A binder that lies between the strands of another protein faces two chemical demands. Its backbone must pair with the neighboring strands through hydrogen bonds, and its side chains must suit the greasy, polar and charged groups on either face of the sheet. The target here was uridine phosphorylase from Bacteroidota, possibly a single domain of it, and the binder was a 63-residue miniprotein. Nothing was measured: the structures were predicted, and each effect on binding was estimated from the modelled interface.

Target sequence: MYTGTYKGKQVSVGASGMGCPSIGIYSFELFTEYEADCIIRIGTCGAYTSKLKLFDLINAEYACSESTYAECAFGWKKKDRYKYQGPAFDIINATAKELNQPLIEAPIHSSDVFYRQGKGKPEIVKKHKAVAVEMESFALFSNARFLKKTAACLLTVSDIIATHEKISADEREKALAPMMKLALESVLKM

Starting binder: MSLKIVILLEVEGELEAEIEDDYIEVYVRDEDDGEWRLRLEARPNEDGNIITVRYYSRRRRRR

Predicted starting complex, target first:
């Protein structure tokens, strides 16, 4: 993790790794040992709905998951979704508006399984009408809720599950820049 | 006291970053050859009035 000053505002940058176990460790240590007030995850996702296109940006309203992470970590009752925590979600929405950056507020799915072998949408996706899949936010939101900290997740649609359409390697350089700009400009308002 | 705000990037492996007043550069160590490669940069344009952001895909080293 590296810390500096961006336009007069202190900000840190770090790696999450992949999956709820990885971000669960890193975010818990950042919140408790580093004493971070806010964590903004940025990453990519696969779209479940034809209403999403490649390069669309999503601000995650909540993450639903089959994961036992929160039950096991915190001894909580079984619960299959957790929302963003604190004011960052609203600040990101307001910042996107100021930048004229289209931003979709929607539920997402945090999957423990990358190579899913079934056909059709998972039942949890149907239940919660999740629009896209990634692998981390359920643990991040759970940790932030337990620790009474702020967490948000921004995602760029990098592939469409039904059609197998995906962003090429060359397209990634241009595709992910709006997300990072939105994250950085949002930090300035926190 | 300032809030401590962390941006977590979706990357694996070793990460180094330079965070200056008006730019950020993020390097990731390529596991294949141990070389540090620029993954992300945010910096002002030539006029200093627009922040441009570039995100670099992983590249293989030519042999």
């Amino acid at each position: 993790m590296y810390t500096g000053t961006y336009k007069g505002k202190q900000v840190s940058v770090g790696a999450s790794g992949m999956g709820c176990p990885s971000i669960g460790i890193y975010s818990f240590e950042l919140f408790t040992e580093y004493e971070a007030d806010c964590i903004i995850r940025i990453g990519t996702c696969g779209a479940y709905t034809s209403k999403l296109k490649l390069f669309d940006l999503i601000n995650a309203e909540y993450a639903c998951s089959e994961s036992t992470y929160a039950e096991c970590a915190f001894g909580w009752k079984k619960k299959d979704r957790y929302k963003y925590q604190g004011p960052a979600f609203d600040i990101i929405n307001a910042t996107a508006k100021e930048l004229n950056q289209p931003l979709i507020e929607a539920p997402i799915h945090s999957s423990d399984v990358f190579y899913r072998q079934g056909k059709g949408k998972p039942e949890i996706v149907k239940k919660h009408k999740a629009v896209a899949v990634e692998m981390e936010s359920f643990a991040l939101f759970s940790n932030a809720r337990f620790l009474k900290k702020t967490a948000a997740c921004l995602l760029t649609v990098s592939d469409i599950i039904a059609t197998h359409e995906k962003i090429s390697a060359d397209e990634r350089e241009k595709a992910l820049a709006p997300m990072m700009k939105l994250a950085l400009e949002s930090v300035l308002k926190m | 006291m300032s809030l401590k705000i962390v941006i977590l990037l979706e990357v694996e492996g070793e990460l180094e970053a330079e965070i200056e007043d008006d730019y950020i550069e993020v390097y990731v160590r390529d596991e294949d050859d141990g070389e540090w490669r620029l993954r992300l940069e945010a910096r002002p344009n030539e006029d200093g009035n627009i922040i441009t952001v570039r995100y670099y895909s992983r590249r293989r080293r030519r042999r």

In the starting model, the binder's first strand paired with target Ser12 to Ser16 on one side and Asp37 to Ile42 on the other. Its second strand lay against the target's N-terminal residues, and later strands met the helical stretch from target Glu173 to Leu184. Each variant was made from the best design so far, called the working design, and compared with it.

Mutating binder isoleucine 19 to aspartate and tyrosine 23 to tryptophan decreased predicted affinity. Ile19 had rested on target Thr3, Gly4, Val11, Ser12 and Val13, whereas Tyr23 only grazed target Tyr6. The variant could not be placed reliably. Burying a charge against the valines was a plausible cause, although the two mutations were not separated.

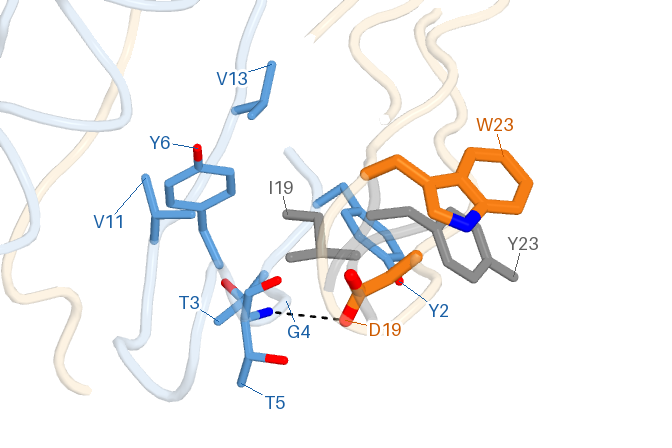
Binder isoleucine 19 to aspartate and tyrosine 23 to tryptophan near target Tyr6, Val11 and Val13, with old side chains gray, new ones orange and target residues blue. Each close-up shows one of several predicted models, with close polar atoms joined by dashes; some don't hold up in repeat predictions, and the text doesn't count them.

Changing binder aspartate 21 to asparagine left predicted affinity about the same. Asp21, in a loop, had made backbone hydrogen bonds with target Thr5 and Lys7, while Asn21 merely brushed Thr5. Those bonds apparently counted for little at this stage, and the starting design was retained.

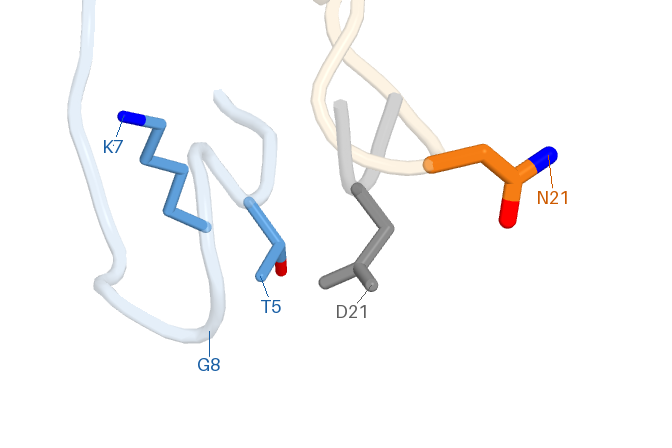
Binder aspartate 21 to asparagine beside target Thr5, Lys7 and Gly8.

A variant combining binder tyrosine 55 to arginine, tyrosine 56 to phenylalanine and arginine 59 to glutamine performed on a par with the working design in silico. Position 55 traded packing on target Leu176 for faint contact with Asp170 and Glu173, position 56 lost its hold on Glu173, and position 59 stayed clear of the target. New packing elsewhere on target Met180 and Met190 may have offset the losses. The mutations were not kept.

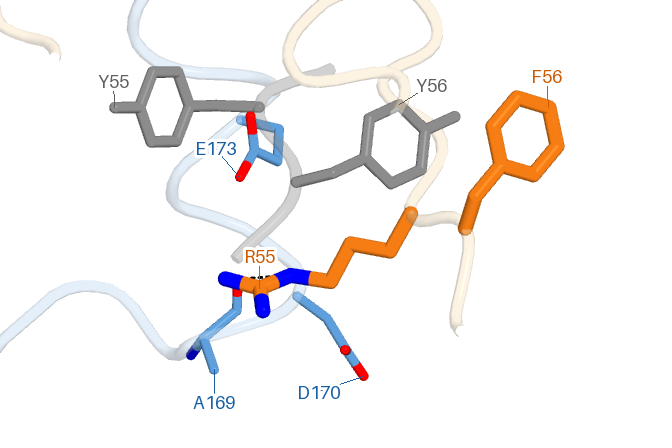
Binder tyrosine 55 to arginine and tyrosine 56 to phenylalanine near target Ala169, Asp170 and Glu173, with the old binder laid onto the new pose.

The calculation disfavored binder isoleucine 19 to aspartate paired with arginine 54 to asparagine. No trustworthy pose emerged. Arg54 had formed a salt bridge with target Glu173, which a neutral amide cannot reproduce. However, Asp19 was common to both weaker variants so far, suggesting that its hydrophobic surroundings were a poor home for a carboxylate.

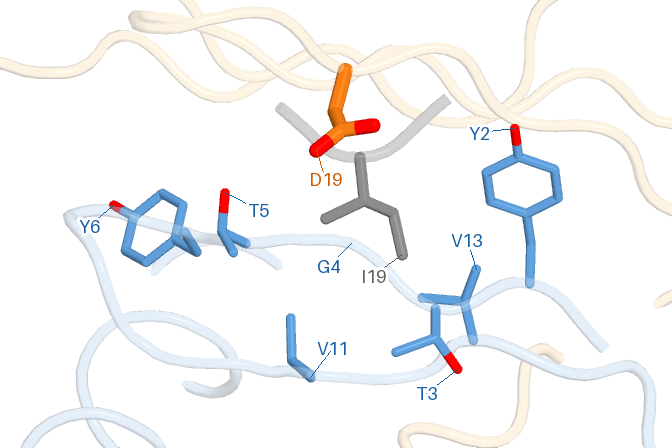
Binder isoleucine 19 to aspartate among target Thr3, Gly4, Val11 and Val13.

With binder glutamate 16 to leucine and isoleucine 24 to serine, predicted affinity fell. Glu16 had lain against target Tyr2, and Ile24 against target Leu184. A small, polar serine would cover that leucine poorly, but the model gave no dependable arrangement, and either mutation could have been responsible.

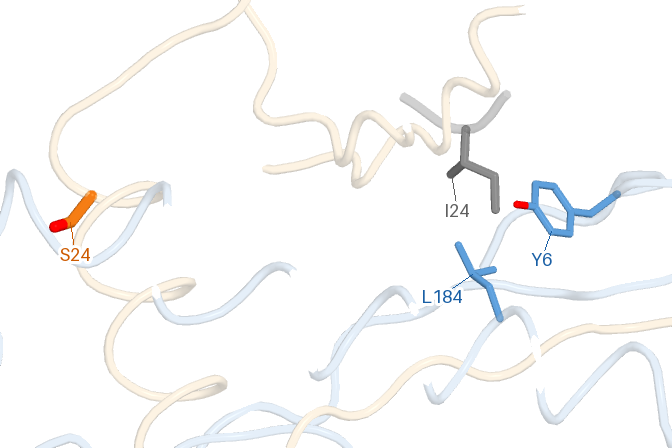
Binder isoleucine 24 to serine near target Tyr6 and Leu184, with the variant laid onto the earlier design's pose.

The single mutation of binder valine 6 to alanine increased predicted affinity. Val6, in the first strand, had touched target Met1, Ser12 and Tyr34. Alanine gave up that packing but kept the backbone hydrogen bonds to target Cys38 and Ile40, and binder Asp21 gained a hydrogen bond to the backbone of target Lys7. Perhaps the branched valine had crowded a tight space, so that a methyl group let the strand settle. This variant became the working design.

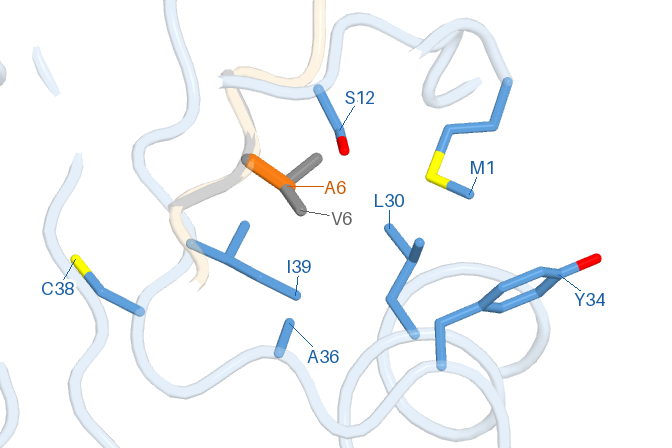
Binder valine 6 to alanine among target Met1, Ser12, Leu30, Tyr34 and Cys38.

Binder isoleucine 5 to phenylalanine, isoleucine 7 to methionine and leucine 15 to valine together underperformed in silico. Phe5 kept its packing on target Cys38, Val187 and Met190 and added contacts with Lys9 and Gln10. Met7 exchanged target Val11 and Val187 for Leu184, while the shorter Val15 lost target Tyr2 and Gly14. A backbone bond from binder Val11 to target Gly17 also disappeared. Shape probably mattered, since all the replacements were hydrophobic, but no single mutation could be blamed.

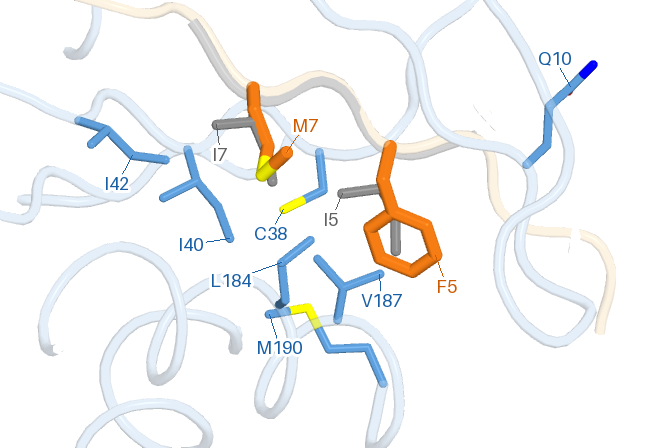
Binder isoleucine 7 to methionine and isoleucine 5 to phenylalanine near target Cys38, Ile42, Leu184, Val187 and Met190.

The calculation was indifferent to binder leucine 8 to alanine with glutamate 20 to asparagine. Leu8 had packed against target Gly14, Ile23, Leu30 and Ile39, whereas alanine retained only the backbone bonds to Ile40 and Ile42. Position 20 skimmed target Thr5 and Tyr6 in either form. The leucine's packing thus seemed less valuable than it looked. Neither mutation was carried forward.

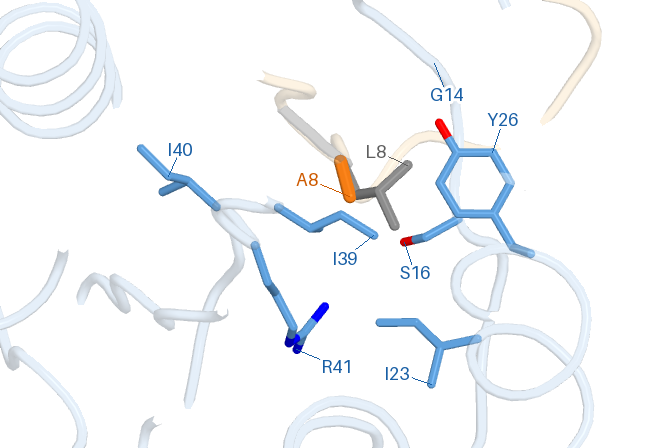
Binder leucine 8 to alanine near target Gly14, Ser16, Ile23 and Ile39.

Predicted affinity rose with binder leucine 3 to alanine, arginine 54 to threonine and arginine 60 to proline. Ala3 stayed against target Asp37 but no longer reached Met190. Position 54 gave up packing on target Glu173 for a light touch on Leu176. Pro60 met target Phe114 and Tyr115, where the arginine had made no lasting contact. Proline rings often sit well on aromatic ones, which may have helped, though the credit could not be divided. All three mutations joined the working design.

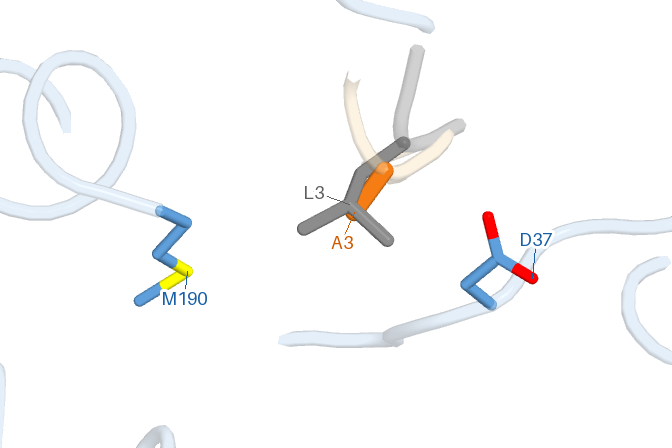
Binder leucine 3 to alanine beside target Asp37 and Met190.

On its own, binder leucine 8 to aspartate was favored by the calculation. The pose shifted, and the contacts with target Gly14, Ile23, Leu30 and Ile39 gave way to contacts with Ser16, Tyr26 and Arg41. Asp8 hydrogen-bonded to both the side chain and the backbone of Ser16 while remaining paired with Ile40 and Ile42. A carboxylate can be accommodated in an interface when it has hydrogen-bond donors and a positive charge nearby, and this site appeared to supply both. Asp8 was carried forward.

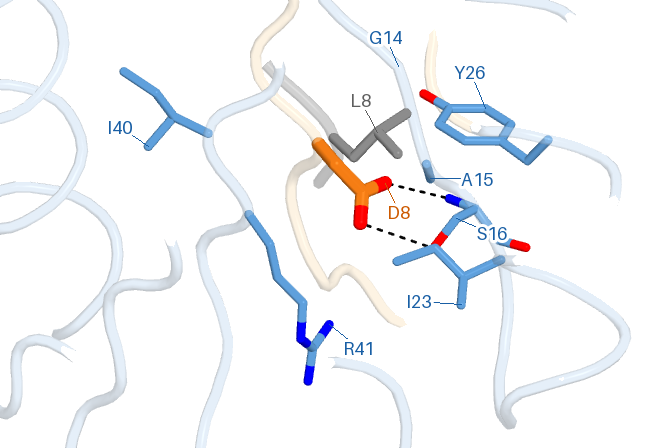
Binder leucine 8 to aspartate near target Ser16, Ile23, Tyr26 and Arg41.

Mutating binder lysine 4 to glutamate sharply decreased predicted affinity. In the working design, Lys4 formed a salt bridge with target Glu35, lay against Gln10 and made backbone bonds with Asp37 and Cys38. The variant had no reliable pose. Reversing the charge beside the acidic Glu35 and Asp37 probably replaced attraction with repulsion.

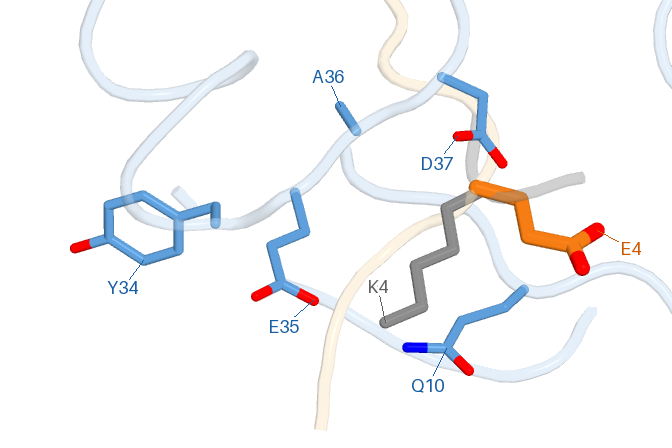
Binder lysine 4 to glutamate near target Gln10, Glu35 and Asp37.

Binder alanine 17 to tryptophan underperformed by a wide margin in silico. The methyl group of Ala17, on the second strand, had nestled against target Tyr2 and Val13. With tryptophan the complex could not be modelled convincingly, most likely because the large indole ring had no room there.

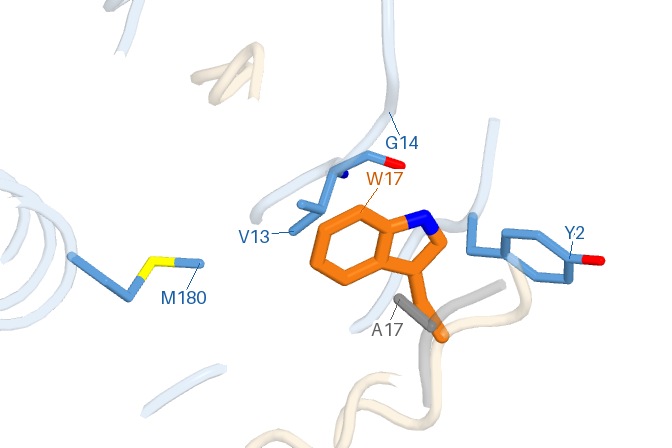
Binder alanine 17 to tryptophan near target Tyr2, Val13, Gly14 and Met180.

Combining binder aspartate 8 to leucine with isoleucine 51 to valine lowered predicted affinity. Leucine recovered its old hydrophobic neighbors but gave up the aspartate's hydrogen bonds to target Ser16, and the salt bridge from binder Lys4 to target Glu35 was lost. Ile51 had packed on target Tyr6, Leu184 and Glu185 and bonded through its backbone to Lys181 and Glu185, whereas Val51 held no stable contact. The result agreed with a preference for aspartate at position 8, though the valine may have contributed.

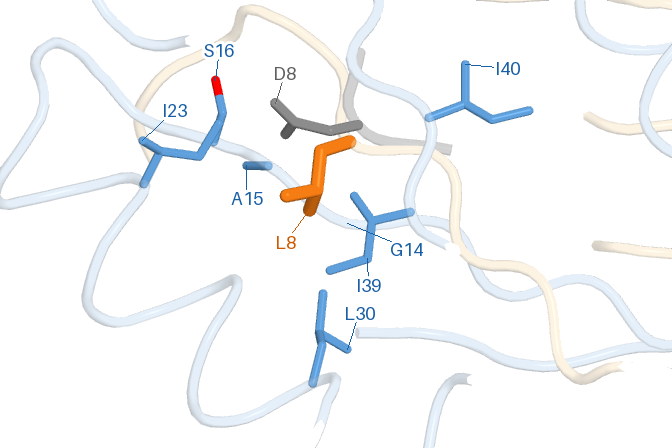
Binder aspartate 8 to leucine among target Gly14, Ser16, Ile23, Leu30 and Ile39.

The calculation strongly disfavored binder isoleucine 19 to asparagine with isoleucine 24 to tryptophan. Ile19 had covered a patch including target Tyr2, Val11 and Val13, and Ile24 had touched target Tyr6 and Leu184. No credible pose remained. Asparagine is uncharged, so polarity alone may have been unwelcome at position 19, but the bulk of Trp24 was another possible cause.

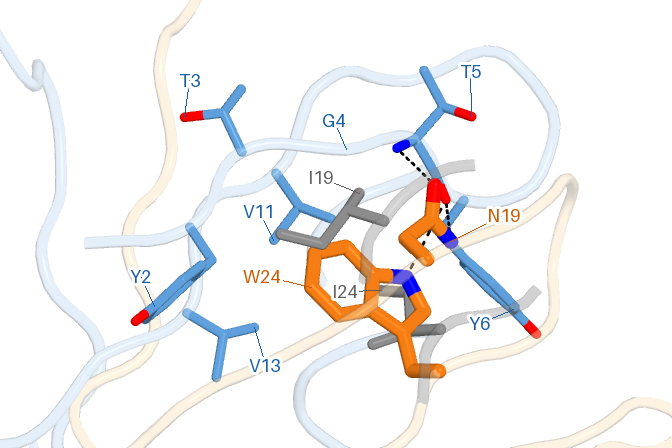
Binder isoleucine 19 to asparagine and isoleucine 24 to tryptophan near target Tyr2, Tyr6, Val11 and Val13.

Predicted affinity dropped steeply with binder aspartate 21 to asparagine and isoleucine 51 to proline. Asn21 kept the backbone pairing with target Thr5 and Lys7 but lost the additional bond to Lys7. Pro51 touched only target Glu185, forfeiting the packing on Tyr6 and Leu184 and the backbone bonds to Lys181 and Glu185. Proline lacks an amide hydrogen and fits poorly in strands. Since Asn21 had been neutral in an earlier design, proline was the likelier cause.

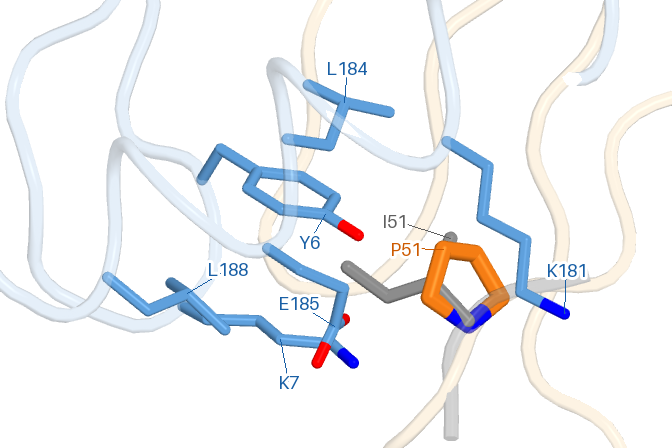
Binder isoleucine 51 to proline near target Tyr6, Lys181, Leu184 and Glu185.

Replacing binder lysine 4 with valine caused a large decrease in predicted affinity. The model again failed to settle on a pose. Valine suits strands and carries no charge, so repulsion could not explain both substitutions at this position. Both, however, removed the long, positive side chain that reached target Gln10 and Glu35, which suggested that the lysine itself was valuable.

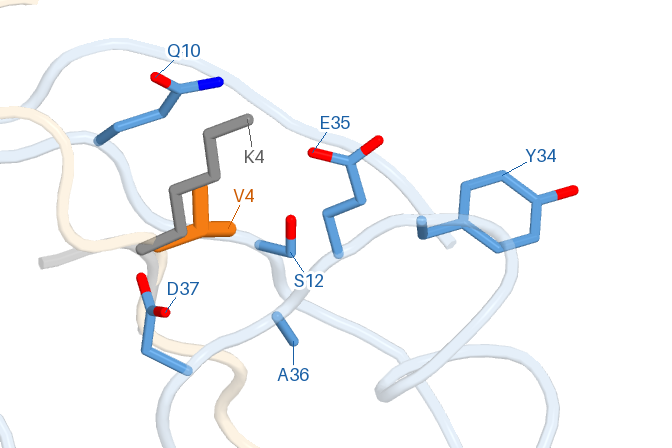
Binder lysine 4 to valine near target Gln10, Glu35 and Asp37.

Binder glutamate 20 to arginine with isoleucine 50 to serine outperformed the working design in silico. Both positions were peripheral. Arg20 grazed target Thr5 and Tyr6 as the glutamate had, and Ser50 brushed target Glu185 while losing a faint contact with Lys181. Nearby, binder Ile19 gained target Tyr6 but lost Val11 and Ser12, and binder Ile51 exchanged Tyr6 for Lys181. These contacts did not clearly explain the gain. Both mutations were kept.

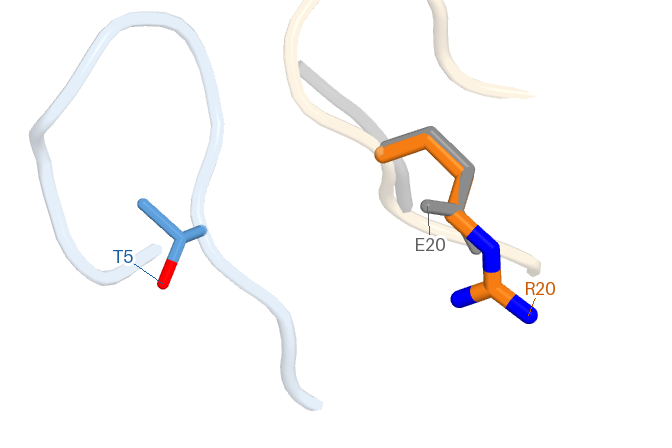
Binder glutamate 20 to arginine beside target Thr5.

The calculation favored binder arginine 37 to tyrosine together with isoleucine 51 to valine. Position 37 made no persistent target contact before or after. Val51 lost the packing on target Lys181, but this time kept the backbone bonds to Lys181 and Glu185 and the packing on Leu184 and Glu185. Elsewhere, binder Arg39 reached target Glu173 and binder Leu40 moved from target Leu176 to Met180. Valine had earlier appeared in a weaker variant, so its effect may have depended on context, and neither mutation could be credited alone. Both were retained.

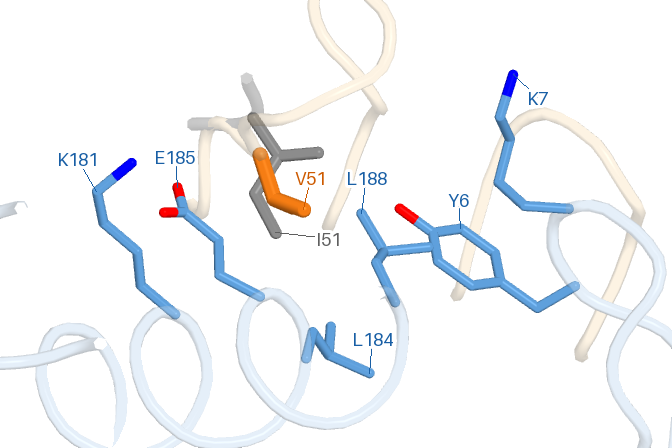
Binder isoleucine 51 to valine near target Lys181, Leu184 and Glu185.

That variant was the best overall, with a confidently modelled interface and a predicted affinity far above that of the start. It differed from the starting binder by Ala3, Ala6, Asp8, Arg20, Tyr37, Ser50, Val51, Thr54 and Pro60, although Pro60 was no longer among the interface residues.

Final binder: MSAKIAIDLEVEGELEAEIRDDYIEVYVRDEDDGEWYLRLEARPNEDGNSVTVTYYSRRPRRR

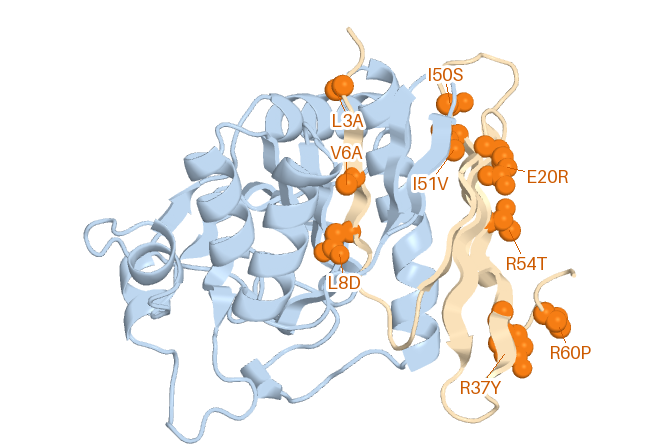
The whole final complex, with the target pale blue, the binder pale orange and the side chains that differ from the start as orange spheres.

For this target, the predictions favored a binder whose first strand paired along both edges, with target Gln10 to Gly14 on one side and Asp37 to Ile42 on the other. The clearest side-chain preferences, each supported by single mutations, were a lysine at binder position 4 facing target Glu35, a small alanine at positions 6 and 17, and an aspartate at position 8, which in the final model bonded to target Ser16 and formed a salt bridge with Arg41. Binder Glu10 shared that arginine, but was never varied.

Combined mutations gave less certain support for aliphatic side chains at binder positions 5, 7, 15, 19 and 24, covering target residues such as Tyr2, Val13, Ile42, Leu184 and Val187. Isoleucine or valine suited binder position 51, with its backbone free to bond to the target helix. The predictions argued against losing Lys4 or adding bulk at position 17 and, more tentatively, against a polar residue at 19, serine or tryptophan at 24, and proline at 51.